Researcher: The target is a lactococcin 972 family bacteriocin from Streptomyces, possibly just one domain of it: MAKVAVTASVLLAGMAVATPAQAASGVTRGHIGCFNYSYGDGISTTTVYFHNICKHTATINIWWKDGRIDYMRAATVKANGKGHLKHTGSIKSIYG

The starting nanobody is: EVQLVESGGGLVQAGGSLRLSCVASGIIFSINAMAWYRQPPGNERDWVATIYGDKTLYADSVKGRFTVSRDNAKNTLYLQMNSLEPEDTATYYCWDANNPIWGQGTLVTVSS

Modelled complex:
């Protein structure tokens, strides 16, 4: 869980953005580059949902830490497209 | 069908250098996030380096010694490994993060 994103008012892109504290326990939301993303605090797996809010194709890179292993996946997403990626472990970092 | 073929591994003395290559077929290579992983004997695969767009990322253990690059005209991913240490001994794998497949691997052995 990316706990630090929850503590204060939203600072993302100068827009009024939903806080990370959605109804489910441990939901993290964020914005990086062209992507709005969210993920829950999974027990053994974590699914990241993302939305390319730009008018051009962009790539999101997602890193899980599964024990000692950093595992990375990427998605190339068309303008206004949405998607998700799932892997065992917790989210280490997300790049846009 | 996408295939990844690694080459360039071998035996090298500590302090030496090797350049690994990974040739991809069946994809447009330039927009994919590509990575190198390695699997030391008796251990799980560990991430080494990633390239996507004009950005590169490295595991702390290889920063300053390894350089990932690619040649999009040749659909080839490279890993330049300098100042090799015995703990760099592993089978090195190419990874396409957009289209999750592994190559067969190329063995690097670093002798002390």
């Amino acid at each position: 869980m990316a706990k630090v994103a929850v503590t204060a008012s939203v600072l993302l892109a100068g827009m009024a953005v939903a806080t990370p504290a959605q109804a489910a326990s441990g939901v993290t939301r964020g914005h990086i580059g062209c992507f709005n993303y969210s993920y829950g605090d999974g027990i053994s797996t974590t699914t990241v949902y993302f939305h390319n809010i730009c008018k051009h194709t962009a790539t999101i890179n997602i890193w899980w830490k599964d024990g000692r292993i950093d595992y990375m996946r990427a998605a190339t997403v068309k303008a206004n497209g949405k998607g998700h990626l799932k892997h065992t472990g917790s989210i280490k970092s997300i790049y846009g | 069908e996408v295939q990844l073929v690694e080459s360039g591994g071998g035996l090298v003395q500590a302090g030496g250098s090797l350049r690994l290559s990974c040739v991809a077929s069946g994809i447009i290579f330039s927009i994919n996030a590509m990575a190198w992983y390695r699997q030391p004997p008796g251990n799980e695969r560990d991430w080494v380096a990633t390239i996507y767009g004009d950005k590169t990322l490295y595991a702390d253990s290889v920063k300053g010694r390894f350089t990932v690059s690619r040649d999009n005209a040749k659909n080839t991913l490279y890993l330049q490994m300098n100042s090799l240490e015995p703990e760099d001994t592993a089978t090195y794998y190419c990874w396409d993060a957009n289209n999750p497949i592994w190559g067969q691997g190329t063995l690097v052995t670093v002798s002390s």

Modeller: All structures and binding outcomes here are computed, and none is measured.

Researcher: Numbering each chain sequentially, the first step is Y52->I + N98->K in the binder. Y52, in CDR2, rests against target N61, while N98, in CDR3, touches target A74 and hydrogen-bonds to T76. How does the variant compare with the starting sequence?

Modeller: It is predicted to bind worse, and has no reliable placement on the target. Both side chains lose their original hydrogen-bonding groups, but either substitution could be responsible. The start remains the parent sequence, the best so far, on which each step builds.

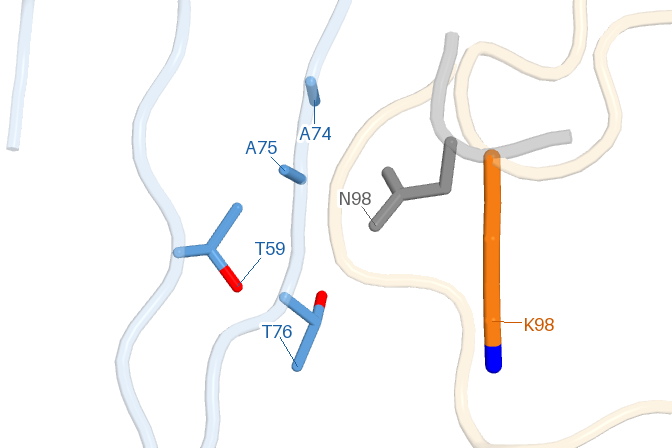
N98->K overlaid on the earlier pose near target A74 and T76, with the old side chain gray, the new one orange and target residues blue. These views use one predicted model apiece and draw its polar contacts as dashes; some don't hold up in repeat predictions, and the text doesn't count them.

Researcher: Does Y52->A alone, removing the ring beside target N61, improve binding?

Modeller: No, the prediction is a regression, again without a dependable pose. A methyl group probably offers too little to the polar side chain of target N61.

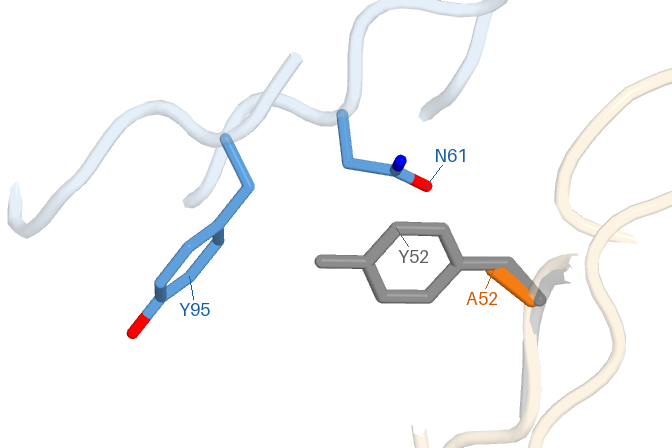
Y52->A overlaid on the earlier pose, with target N61 and Y95.

Researcher: Would Y52->T, at that same contact with target N61, leave binding unaffected?

Modeller: Yes, predicted binding is essentially unaffected. T52 lies against target T59 and hydrogen-bonds to N61, so a small polar residue can apparently stand in for the ring. With no gain, the parent sequence keeps tyrosine.

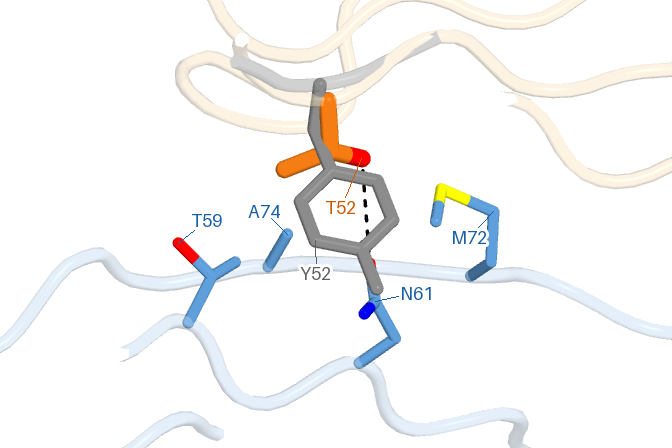
Y52->T near target T59 and N61, with the old binder overlaid on the new pose.

Researcher: Binder A97, in CDR3, sits against target M72 and R73, and its backbone hydrogen-bonds to R73 and to the backbone of A74. Following A97->W, how does the binder compare?

Modeller: Modelled binding is worse, and the complex has no trustworthy arrangement. Backbone pairing needs the chains close together, and a bulky indole may hold them apart.

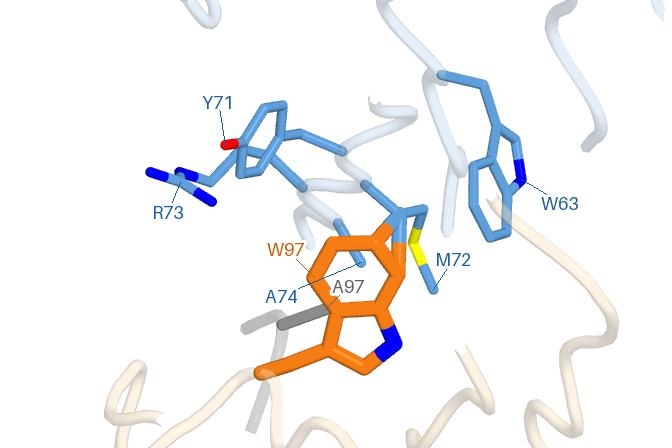
A97->W with target M72, R73 and A74.

Researcher: Y52->R + A97->S changes both the contact with target N61 and the residue paired with A74. Is that an improvement?

Modeller: No, binding is expected to weaken, and the binder's position is uncertain. Arginine brings a long, charged chain, and serine puts a hydroxyl near target M72. Their effects can't be separated.

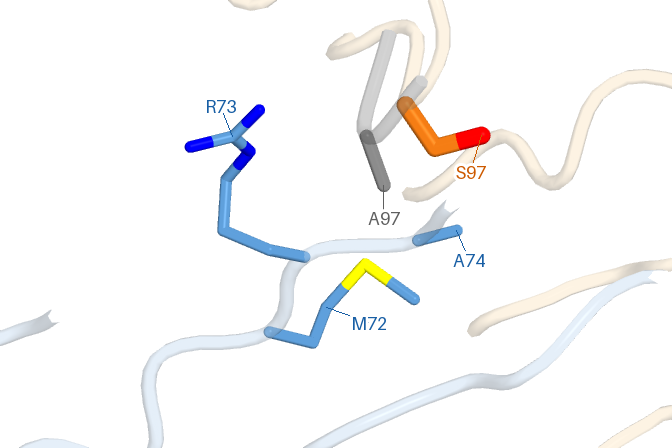
A97->S overlaid on the earlier pose, with target M72, R73 and A74.

Researcher: Binder L57, in CDR2, leans on target Y95. Is binding indifferent to L57->A?

Modeller: No, it is predicted to drop, with no convincing pose. Leucine can cover part of an aromatic ring, and alanine is probably too short to do so.

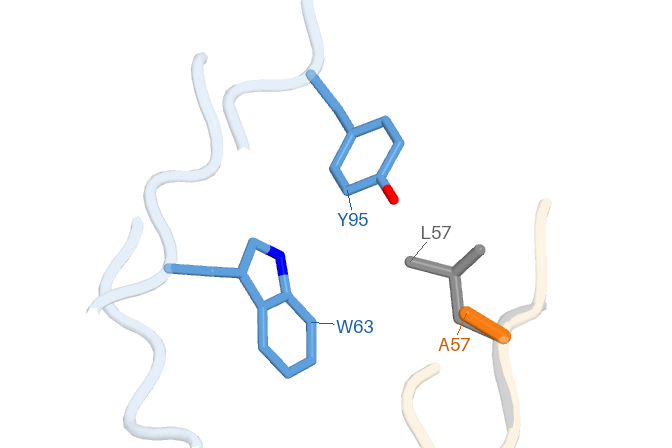
L57->A overlaid on the earlier pose, with target W63 and Y95.

Researcher: Binder P100, in CDR3, lies against target R73. How does P100->A compare with the parent sequence?

Modeller: It is predicted to bind far better. A100 keeps the contact with target R73, and the backbone of binder N98 gains a hydrogen bond to that arginine. Removing proline's constraint on the backbone may let the loop settle around it. This variant becomes the parent sequence.

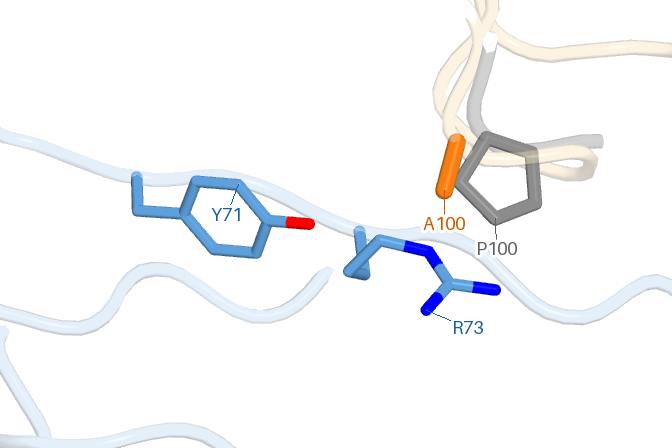
P100->A with target Y71 and R73.

Researcher: Next is I31->P + A97->S. Binder I31, in CDR1, touches target T76, and A97 lies along target M72 to A74. Does this improve binding?

Modeller: No, the prediction is a large regression, and no pose is credible. Proline could distort CDR1, or serine could disturb the backbone pairing. Serine at 97 has appeared in two weaker variants, but in neither is it the only substitution.

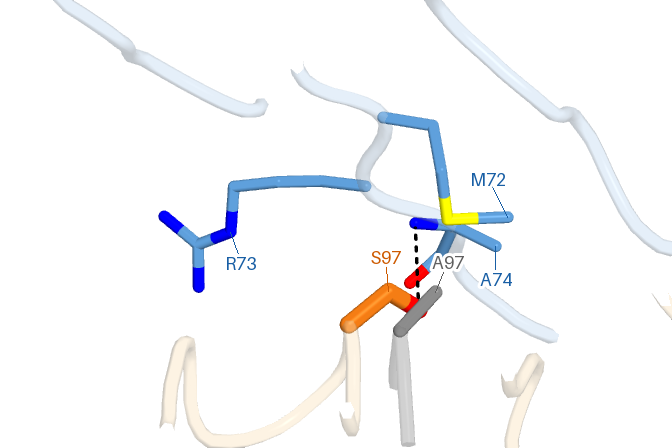
A97->S with target M72, R73 and A74.

Researcher: Binder T50, in CDR2, meets target W63 and M72, and A100 meets target R73. Would T50->I + A100->L leave binding unchanged?

Modeller: No, computed binding falls sharply, and the binder cannot be placed with confidence. Both side chains become larger and more hydrophobic, so crowding is plausible at either site.

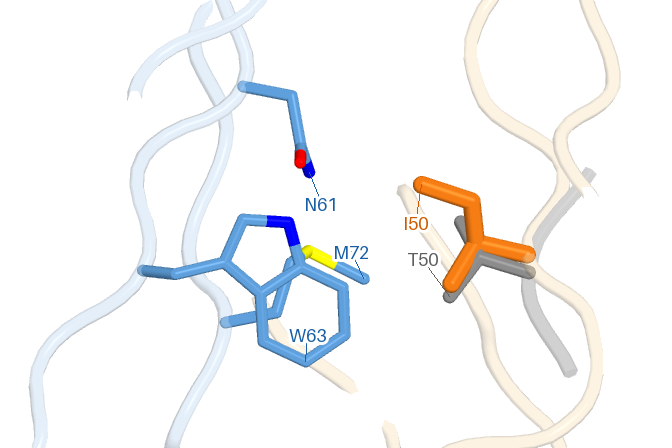
T50->I with target N61, W63 and M72.

Researcher: And how does the binder fare with A100->Y alone, at the contact with target R73?

Modeller: Far worse, in the prediction. Y100 still touches target R73, but the backbones of binder A97 and N98 lose their hydrogen bonds to it, and binder W95 loses contact with target Y71. Aromatic rings often pair well with arginine, yet this one seems to unsettle the surrounding loop. A100 stays.

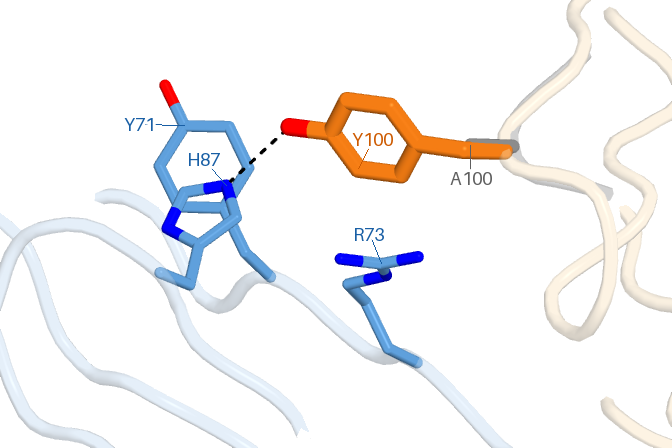
A100->Y with target Y71, R73 and H87.

Researcher: In CDR1, binder A33 only grazes target N61, M72 and A74, and M34 has no consistent target contact. Is A33->W + M34->L an improvement?

Modeller: Yes, a predicted improvement. W33 spreads across target N61, M72, A74 and Y95, while L34 just brushes M72. The pose shifts: binder W95 gains contact with target R73, binder Y52 leaves target N61, and binder N98 no longer rests on target A74. The indole plausibly fills space that alanine leaves empty, though the pair shares the credit. Both substitutions enter the parent sequence.

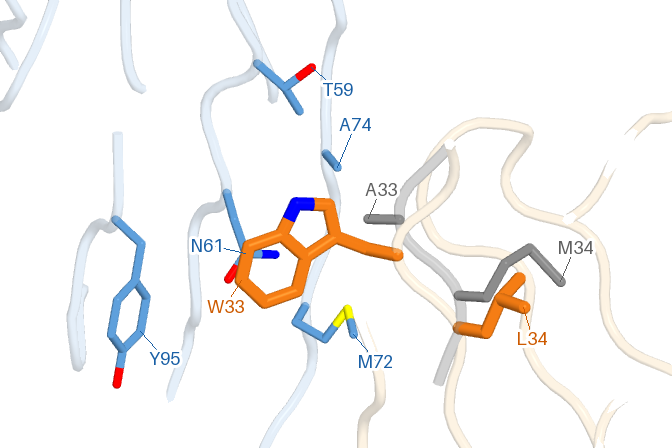
A33->W + M34->L with target N61, M72, A74 and Y95.

Researcher: Binder A100 still sits against target R73. Would A100->F leave binding unaffected?

Modeller: No, a steep drop is predicted. F100 keeps that contact and binder Y52 picks up target T59, but binder W95 loses target Y71 and R73, and binder A97 loses its hydrogen bond to R73. The resemblance to tyrosine suggests that the trouble is the ring's bulk rather than a hydroxyl.

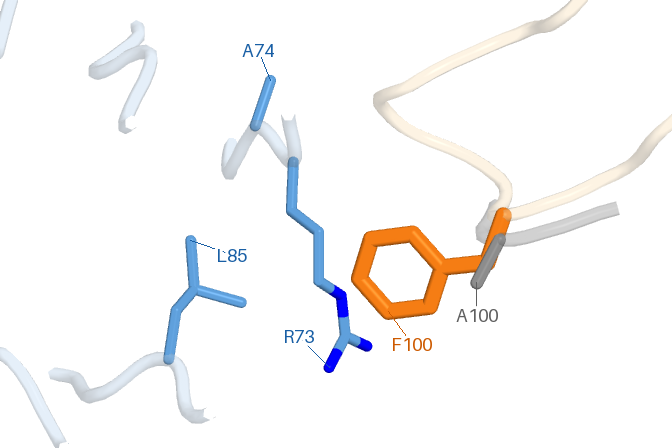
A100->F with target R73, A74 and L85.

Researcher: Binder W95, in CDR3, covers target Y71, M72 and R73 and hydrogen-bonds to the M72 backbone. How does W95->V compare?

Modeller: Its expected binding is far worse, with no reliable pose. Valine has neither the broad face nor the ring NH of tryptophan, and both probably matter.

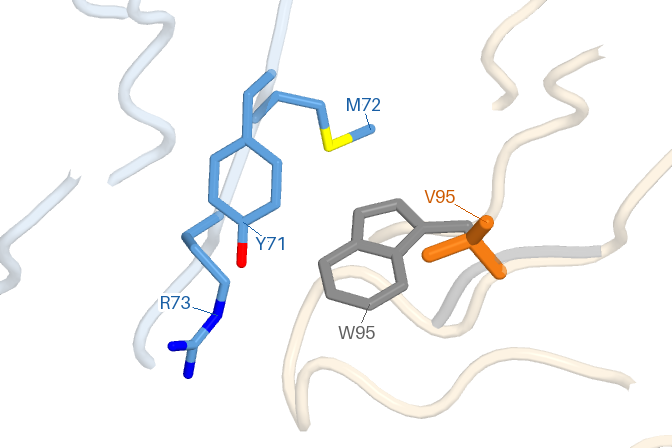
W95->V overlaid on the earlier pose, with target Y71, M72 and R73.

Researcher: W95->F + A97->K changes two binder residues that together line target Y71 to A74. Does it improve on the parent sequence?

Modeller: No, modelled binding is much weaker and the placement is uncertain. Phenylalanine is aromatic but cannot donate the hydrogen bond, and lysine adds length and positive charge near target R73. Either could account for the loss.

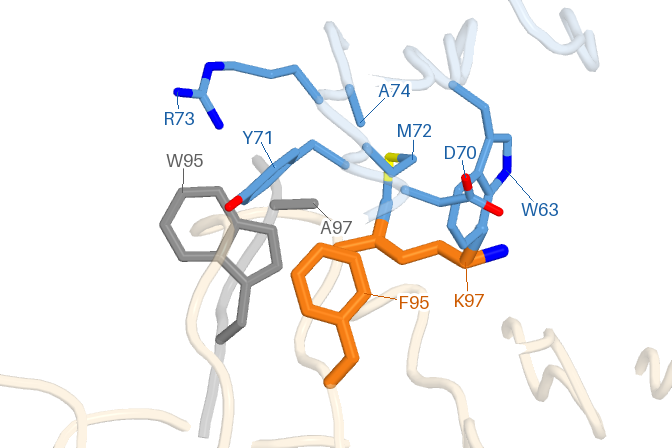
W95->F + A97->K with target Y71, M72, R73 and A74.

Researcher: Binder T50 contacts target W63 and M72, while L57 now only skims target W63 and Y95. Is T50->W + L57->F neutral for binding?

Modeller: No, binding is predicted to fall a long way. W50 keeps both contacts, F57 makes no lasting one, and binder W102 reaches target Y71. However, binder W33 loses target Y95, binder W95 loses target Y71, and binder Y37 loses its hydrogen bond to the target M72 backbone. The added bulk may push the binder out of register, though neither substitution is isolated.

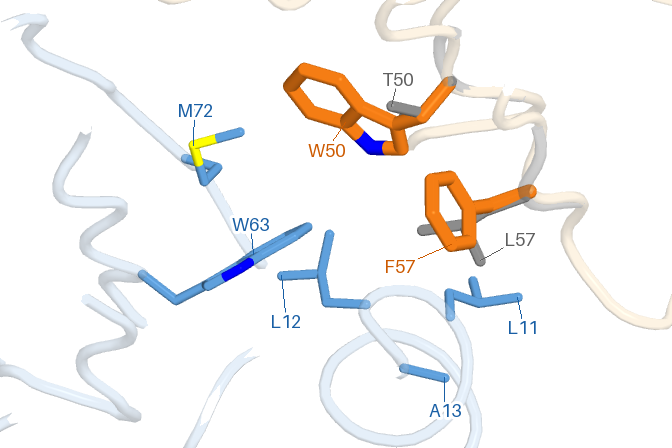
T50->W + L57->F near target W63 and M72, with the old binder overlaid on the new pose.

Researcher: Binder A35, in CDR1, makes only slight contact with target M72. Following A35->F, how does the binder compare?

Modeller: It is predicted to bind far worse, with no dependable pose. Target M72 is already surrounded by binder W33, T50, W95 and A97, so there is probably no room for another ring. A light contact need not mean an empty pocket.

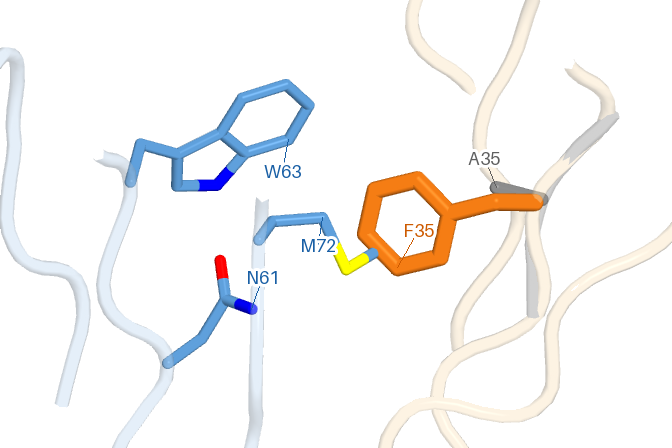
A35->F overlaid on the earlier pose, with target N61, W63 and M72.

Researcher: Binder W33 spans target N61, M72, A74 and Y95, and L34 brushes M72. Does W33->L + L34->I improve binding?

Modeller: No, the computed result is a large regression. L33 retains target N61 and M72 but misses A74 and Y95, I34 has no consistent contact, and binder Y37 loses its hydrogen bond to the target M72 backbone. This fits a need for a broad side chain at 33, although the substitution at 34 may contribute.

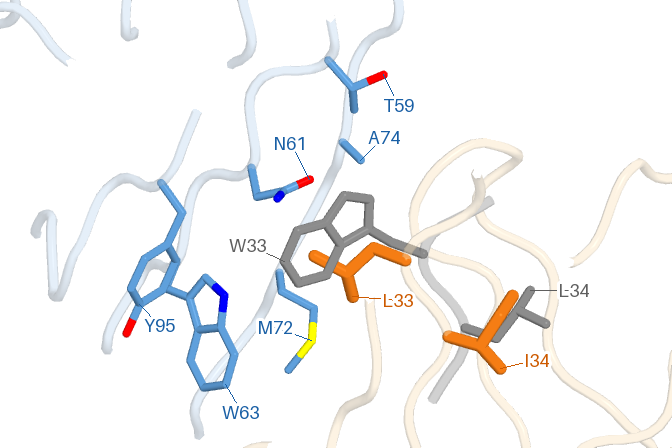
W33->L + L34->I with target N61, M72, A74 and Y95.

Researcher: Which design is best overall?

Modeller: The one carrying A33->W + M34->L + P100->A. It is predicted to bind far better than the start, with moderate confidence in the modelled interface. Its sequence is: EVQLVESGGGLVQAGGSLRLSCVASGIIFSINWLAWYRQPPGNERDWVATIYGDKTLYADSVKGRFTVSRDNAKNTLYLQMNSLEPEDTATYYCWDANNAIWGQGTLVTVSS

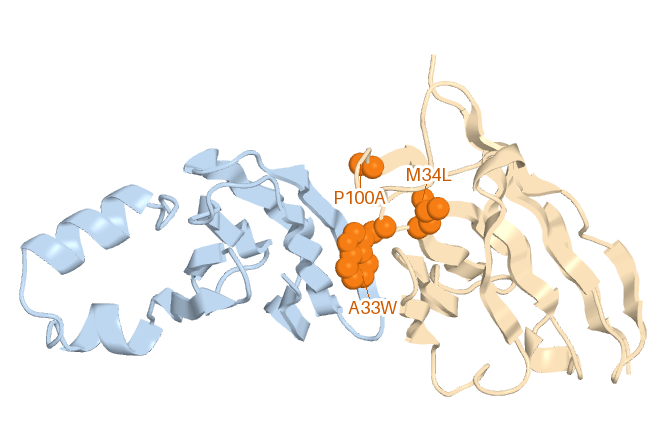
The whole final complex, with the target pale blue, the binder pale orange and the side chains that differ from the start as orange spheres.

Researcher: So what does this target want from a binder?

Modeller: The predictions favor a binder that follows the target strand from I69 to A74, enclosing M72 and hydrogen-bonding to the backbone. In CDR3, that means tryptophan at 95, offering both a broad face and an NH, and alanine at 97, where the backbones pair. Alanine is also preferred at 100, where it appears to let the backbone at 97 and 98 hold target R73.

In CDR1, they favor W33, introduced together with L34, reaching across target N61, M72, A74 and Y95. Binder T50 adds contact with target W63 and M72. The framework contributes too, although no step varies these positions: Y37 hydrogen-bonds to the backbone of target D70 and M72, E44 meets target I69, and W47 meets target W63. In the starting pose, binder position 52 accepts tyrosine or threonine, and 57 does better with leucine than alanine.

The predictions disfavor rings at binder positions 35, 97 and 100, and smaller side chains at 95. Enlarging 50 or shrinking 33 also looks unfavorable, though that evidence comes only from paired substitutions. Extra bulk is favored only where it adds contact while preserving the hydrogen bonds along the target strand.